The target is a PD(D/E)XK endonuclease domain-containing protein from Alphaproteobacteria.

Target sequence: MTMTRNEAEWAAVFLAAGELTRRGYSVSLTLGPNAPLADLVVRAPSGASFIVDVKGKCKPGSWMVKPKQPTPGLFYMLVRLGMSPTGIDRTADRFYIMSQTEALRLTKTNLKHPGLSGFTSAAAAKSLDDWSCLPG

Starting binder: DELSPAELNAMFLDIFADKFYDDVMDKGMPKSAALAAGKDVFSEADLAWVLEEFEKEEAEYNAKHQ

This is the structural model for those sequences.
């Protein structure tokens, strides 16, 4: 059984919100096709506010990240949803957390097609479970 | 330095496949128009792979939502 891409994107948003909530963050979802700059609006226990864009996928492979203007308080959470030959495997869920600055540093853009931009799963690897990069 | 030309092509092809899916499924773009966006970047074989992968995903989507 395989999750559709749309289901994976929604699942990733809800999982990201849940993980943030369990870690003490106050989370609000943004909804709709014309949502603001990001998927989540988050307040840290310190009182700091920030926003999170969530990317979710089941399949291994590269992460598509569109270049955005430098935006104070923007972070990315990349969620690889755990799958096995028999279905969902939650023990294999992986969360990658990075600042917009780090995401932009990793991003490569195709010269002939600037809309093609992103980075490899290998480039994202050091951001695995890097929750400390978020405001505390 | 970090990625060979082949690795860069593979990375961008993965990204194009995701963009293709979004363009067709989310934005309602015709497959031919969405595929044409990659013709000056990717080989015919690469584009065929993207379409083949999309059709598998589309079939799964349609079967689940019928």
């Amino acid at each position: 059984m395989t999750m559709t891409r749309n289901e994976a994107e929604w699942a990733a948003v809800f999982l990201a919100a849940g993980e943030l909530t369990r870690r003490g963050y106050s989370v609000s979802l943004t909804l709709g096709p014309n949502a603001p700059l990001a998927d989540l609006v988050v307040r840290a226990p310190s009182g700091a506010s920030f926003i999170v864009d969530v990317k979710g996928k089941c399949k291994p492979g590269s992460w598509m990240v569109k270049p955005k203007q430098p935006t104070p308080g923007l972070f990315y959470m990349l969620v690889r949803l755990g799958m096995s030959p028999t279905g969902i495997d939650r023990t294999a869920d992986r969360f990658y957390i990075m600042s917009q600055t780090e995401a932009l540093r990793l991003t490569k853009t195709n010269l002939k097609h600037p809309g093609l931009s992103g980075f490899t799963s290998a480039a994202a690897a050091k951001s695995l479970d890097d929750w400390s990069c978020l405001p505390g | 330095d970090e990625l060979s030309p082949a690795e860069l092509n593979a990375m961008f092809l993965d990204i194009f496949a995701d963009k293709f899916y979004d363009d067709v499924m989310d934005k309602g773009m015709p497959k031919s128009a969405a595929l044409a966006a990659g013709k000056d970047v990717f080989s015919e074989a690469d584009l065929a792979w993207v379409l083949e992968e999309f059709e598998k995903e589309e079939a799964e989507y349609n079967a689940k939502h019928q």

All structures and effects described here are computed predictions, and none has been checked by experiment.

The first mutant combines Leu8→Glu and Glu60→Leu in the binder. Leu8, in helix 1, only grazes target Lys108, as Glu60, in helix 3, does target Thr2. The pair is predicted to bind better and becomes the parent sequence. Glu8 makes no lasting contact, but Leu60 packs against target Thr2, Met3 and Thr4, and binder Lys64 gains a hydrogen bond to the Thr2 backbone. Leucine plausibly suits the nonpolar parts of this loop, though neither mutation is tried alone.

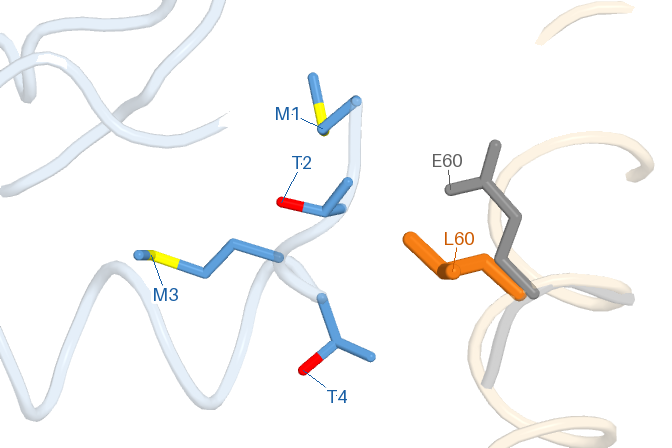
Glu60→Leu beside target Met1 through Thr4, with the old side chain gray, the new one orange and target residues blue. Throughout, dashed lines are the polar contacts of just the one model drawn; only those that persist from model to model count as bonds in the text.

Ser32→Ala changes a helix 2 residue that has no regular contact with the target. Predicted binding is about the same, so the parent stays. Alanine makes no contact either, and the hydroxyl seems dispensable.

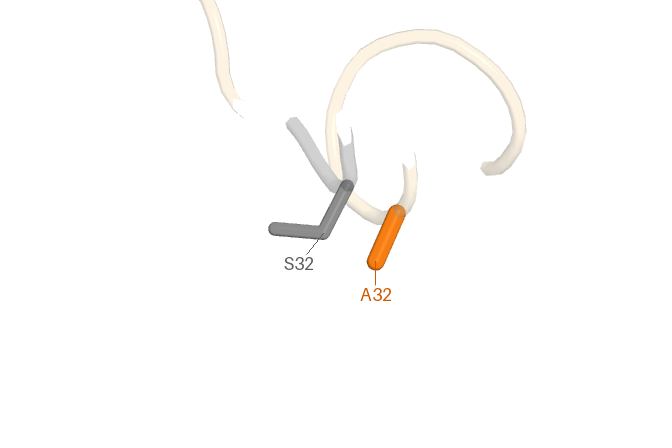
Ser32→Ala, with no target residue near enough to draw.

Next come Asp22→Asn and Glu53→Leu. Asp22, in helix 1, sits near the like charge of target Glu9, while Glu53, in helix 3, forms a salt bridge with target Lys59. The combination is predicted to be harmless but no help, and is set aside. Both new side chains only brush the target. Relief from repulsion may offset the lost bridge, or neither may matter much.

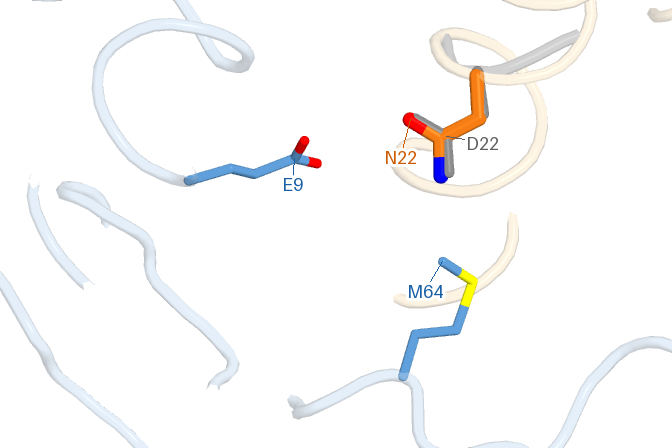
Asp22→Asn with target Glu9 and Met64.

Lys19→Phe and Lys64→Tyr replace two binder lysines. Lys19 lightly touches target Met64 and Leu116, and Lys64 bonds to the target's Thr2 backbone and pairs with its Glu7. Predicted affinity decreases, and the parent is kept. Phe19 packs on target Met64, Gly115 and Leu116, but Tyr64 only rests against Thr2, and binder Glu57 loses its salt bridge to target Arg5. The added packing may not repay the lost polar interactions.

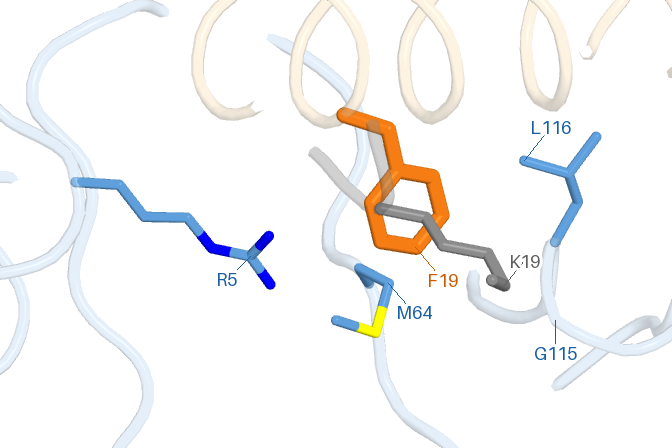
Lys19→Phe with target Arg5, Met64, Gly115 and Leu116.

Glu53→Leu returns, now with Glu57→Asp. Both of these helix 3 glutamates form salt bridges with target Lys59, and Glu57 also pairs with target Arg5. The calculation favors neither mutant nor parent, so the parent remains. Leu53 lies against Lys59, while Asp57 keeps its bridge to Lys59 and packs on Arg5. One nearby acid may be enough for that lysine.

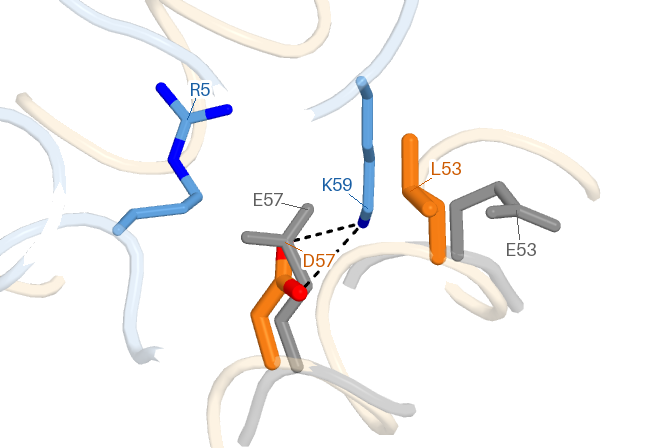
Glu57→Asp and Glu53→Leu with target Arg5 and Lys59.

Phe16→Met alters a helix 1 residue that packs on target Leu116. Predicted binding is stronger, and this becomes the parent sequence. Met16 touches the same leucine, while binder Lys19 now reaches target Gly115 and binder Val41 reaches target Asn110, although Lys64 loses its backbone hydrogen bond. A flexible hydrophobic chain may let the neighbors settle more closely than a rigid ring does.

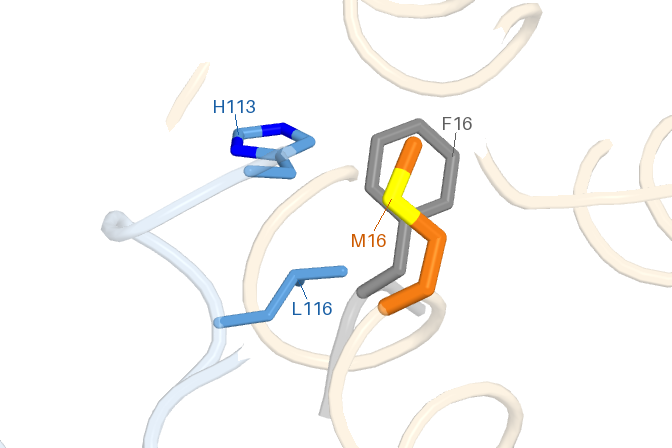
Phe16→Met with target His113 and Leu116.

Phe12→His is paired with Asp22→Gln. Phe12, in helix 1, lies against target Lys108, Thr109, Asn110 and Leu116, and Asp22 is still near target Glu9. This mutant is disfavored by the calculation and dropped. His12 keeps the packing and even adds hydrogen bonds to Asn110 and the Lys108 backbone, while Gln22 barely reaches the target. Those bonds may not cover the cost of taking a polar ring out of water, though Gln22 could share the blame.

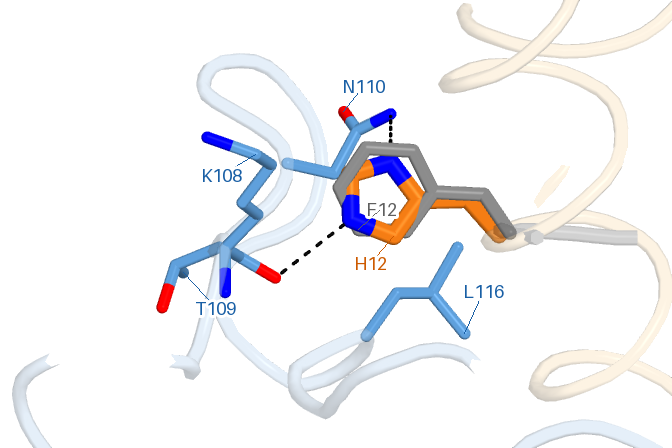
Phe12→His with target Lys108, Thr109, Asn110 and Leu116.

Met11→Ala and Asp18→Thr shorten or reshape the target-facing side of helix 1. Met11 packs on target Lys108, Phe119 and Thr120, and Asp18 pairs with target Arg5 while touching target Met64. The mutant is predicted to bind far worse and is discarded. Ala11 hardly reaches the surface, and Thr18 offers Arg5 a hydrogen bond in place of a salt bridge. Lost hydrophobic packing, lost charge pairing or both could be responsible.

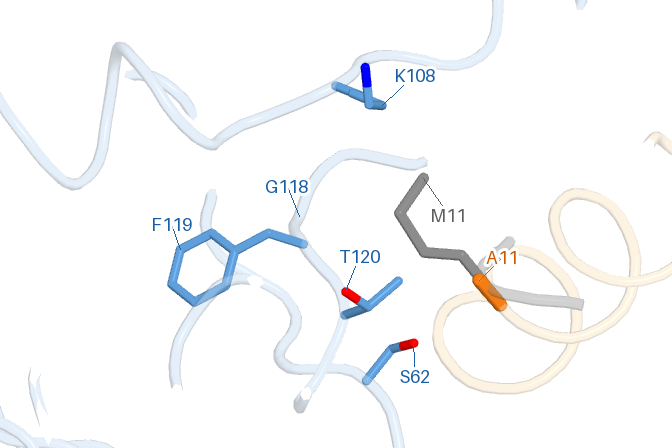
Met11→Ala with target Ser62, Lys108, Gly118, Phe119 and Thr120.

Phe12→Met and Phe42→Glu replace two rings that both touch target Leu116, one from helix 1 and one from a binder loop. Phe12 also covers target Lys108 through Asn110. Predicted affinity decreases sharply, so the parent stands. Met12 shifts to target Leu111 and His113 while keeping Leu116, and Glu42 leaves Leu116 for a salt bridge with target Lys112. Binder Ile15 also loses some packing. The new bridge is probably a poor trade for the aromatic cluster.

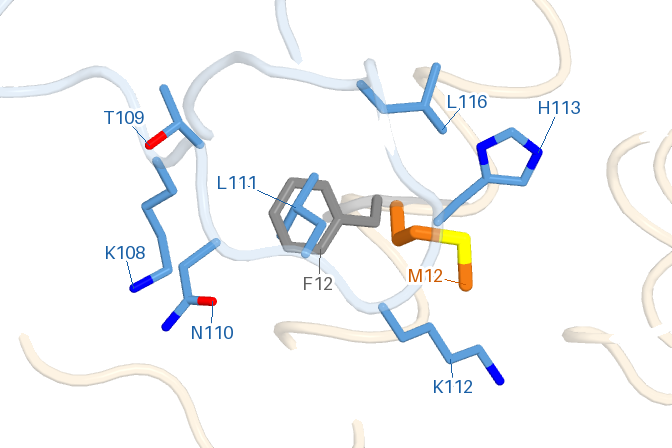
Phe12→Met with target Lys108 through His113, and Leu116.

Ala37→Thr enlarges a helix 2 residue resting on target His113. Predicted binding is essentially unchanged, and the mutation is not kept. Thr37 adds a hydrogen bond to the histidine, which may be worth little more than the bonds to water it replaces.

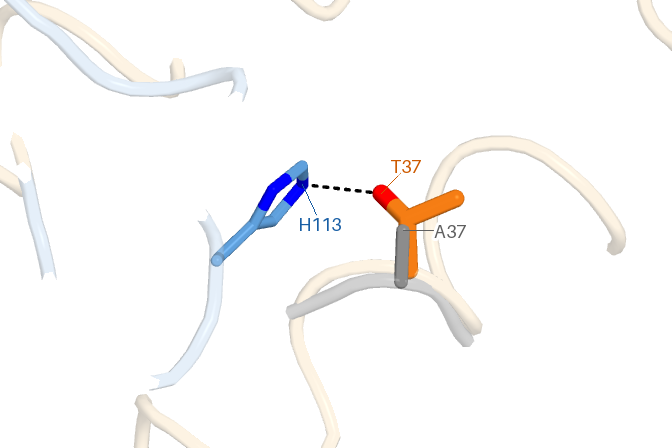
Ala37→Thr with target His113.

Ile15→Ala comes with Asp22→Glu. Ile15 nestles among target Ser62, Met64, Leu116, Ser117 and Gly118, while Asp22 neighbors target Glu9. Together they are predicted to be harmful, and neither is retained. Ala15 reaches only Met64 and Leu116, and Glu22 forms a salt bridge with target Lys66. The likelier culprit is the space left by the isoleucine, though the two effects are not separated.

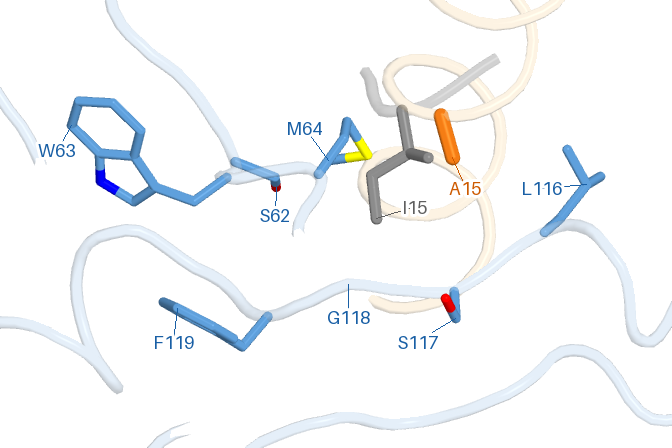
Ile15→Ala with target Ser62 through Met64 and Leu116 through Phe119.

Asp40→Lys is combined with Glu57→Asp. Asp40, in helix 2, skims target Lys112, and in the current parent Glu57 pairs with target Lys59. Predicted affinity increases, making this the new parent sequence. Lys40 still only skims Lys112, but Asp57 bridges both Arg5 and Lys59 on the target. Binder Tyr21 and Asp26 gain hydrogen bonds to target Asn6, and Lys64 regains its bond to the Thr2 backbone. The shorter acid may fit better between the positive charges, but it brought no gain alongside Leu53 earlier, so it cannot take sole credit.

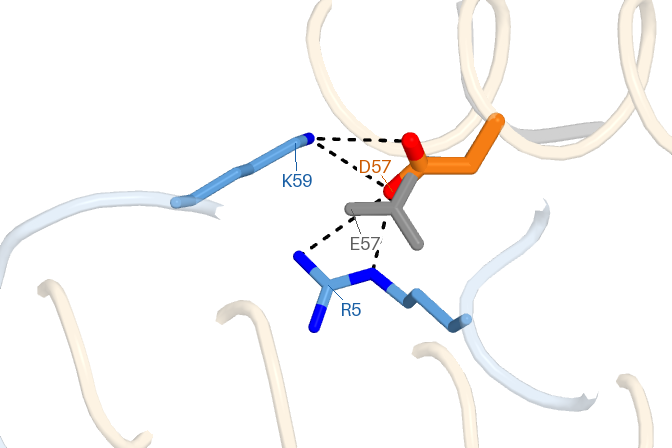
Glu57→Asp with target Arg5 and Lys59.

Asp14→Glu and Lys19→His both lie in helix 1. Asp14 hydrogen bonds to the backbone of target Ser62, and Lys19 now packs along target Met64, His113, Gly115 and Leu116. The calculation sees little difference, and the parent is retained. Glu14 adds a hydrogen bond to Ser62 itself, His19 keeps only Gly115 and Leu116, and binder Asp18 loses a salt bridge to target Lys57. Small gains and losses may cancel.

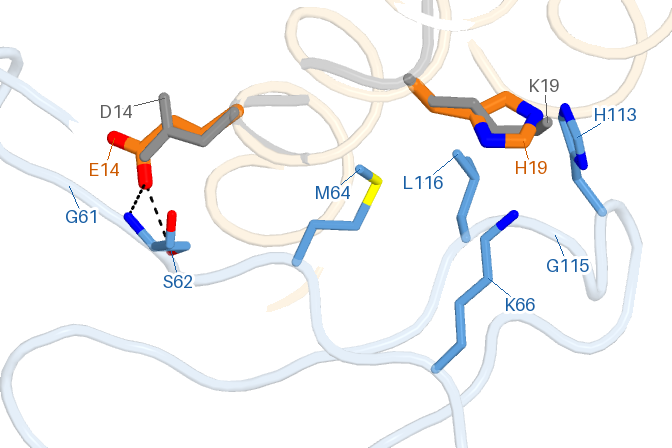
Lys19→His and Asp14→Glu with target Gly61, Ser62, Met64, Lys66, His113, Gly115 and Leu116.

Another mutant pairs Asp14→Glu, at the contact with target Ser62, with Ala17→Val, where the alanine just grazes target Arg5. Predicted affinity holds about level, leaving the parent in place. Glu14 again makes its extra bond, Val17 remains marginal, and the binder's hydrogen bonds to target Asn6 disappear. The larger side chains seem to be accommodated without adding much.

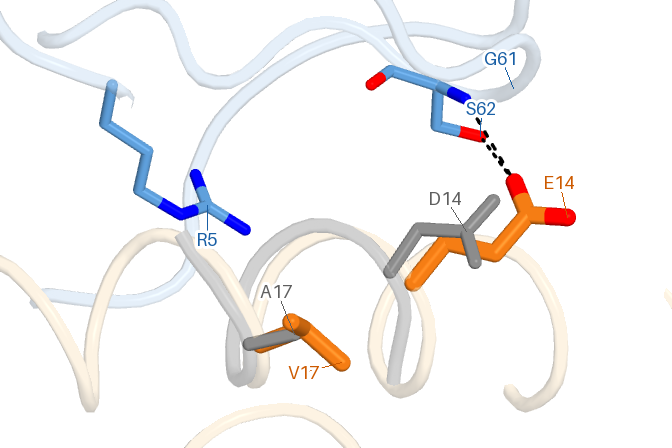
Asp14→Glu and Ala17→Val with target Arg5, Gly61 and Ser62.

Phe20→Ser changes a helix 1 residue with no sustained target contact. It is strongly disfavored by the calculation and is not adopted. The mutant cannot be placed on the target with confidence, so its contacts offer no explanation. One possibility is that the ring supports the binder's own fold, holding the interface helices in position.

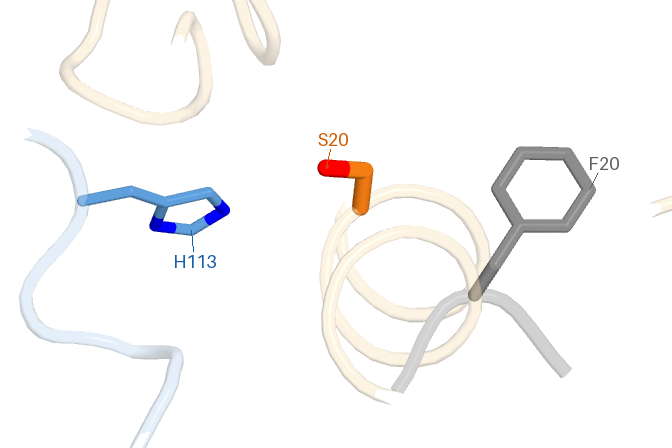
Phe20→Ser near target His113, with the mutant laid onto the parent's pose.

Phe12→Trp is tried with Tyr21→Arg. Phe12 occupies its patch of target Lys108, Thr109, Asn110 and Leu116, while Tyr21 packs on target Arg5 and hydrogen bonds to target Asn6. Predicted binding is weaker, and the parent carries on. Trp12 touches the same residues as before, but Arg21 gives up Asn6 and brings a positive charge close to Arg5. Repulsion is a plausible cause, although the bulkier ring could also contribute.

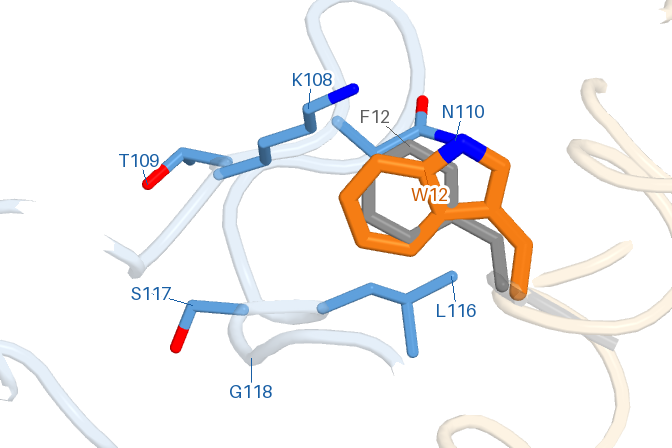
Phe12→Trp with target Lys108 through Asn110 and Leu116 through Gly118.

Asp14→Glu is then made alone, lengthening the acid that bonds to the backbone of target Ser62. It is predicted to be neither helpful nor harmful, and is left out. The extra bond to Ser62 appears again, while binder Asp18 loses its bridge to target Lys57. Either acid appears to serve here.

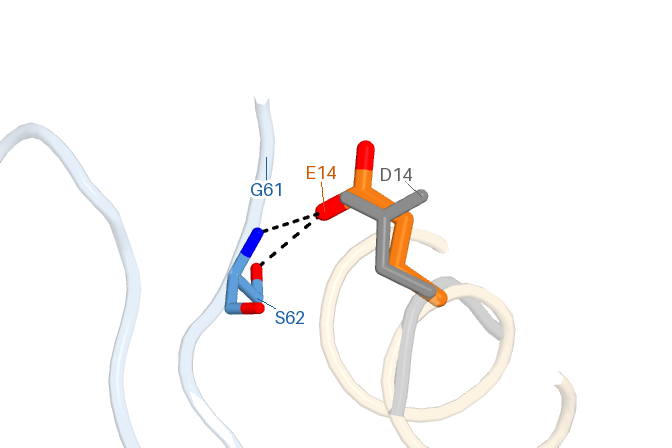
Asp14→Glu with target Gly61 and Ser62.

The best design overall carries Leu8→Glu, Phe16→Met, Asp40→Lys, Glu57→Asp and Glu60→Leu. It is predicted to bind far better than the starting binder, with a confidently modelled interface.

Final binder: DELSPAEENAMFLDIMADKFYDDVMDKGMPKSAALAAGKKVFSEADLAWVLEEFEKDEALYNAKHQ

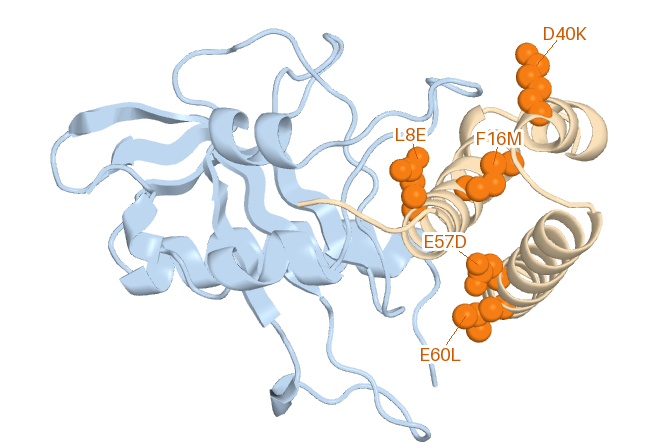
The final complex, with the target pale blue, the binder pale orange and side chains that differ from the start shown as orange spheres.

For this target, the predictions favor a hydrophobic face on the binder's first helix, set against the loop from target Lys108 to Thr120. Binder Met11 and Ile15 supply nonpolar bulk, Phe12 and the loop residue Phe42 flank target Leu116, and methionine is preferred to phenylalanine at position 16. Mutants that shrink 11 or 15, or replace Phe12, all fare worse, though each carries a second mutation. Phe20 is best kept despite lying outside the contact surface.

Around that face, the predictions favor acids at binder positions 18 and 57 for target Arg5, Lys57 and Lys59, and either acid at 14 for target Ser62. Binder Tyr21 suits target Arg5 and Asn6, while Leu60 and Lys64 complement the target's N-terminal loop and Glu7. The changes to avoid are hollowing out the hydrophobic face, trading its rings for polar contacts and placing positive charge beside target Arg5. An extra hydrogen bond, by itself, brings no clear predicted gain at either binder position 14 or 37.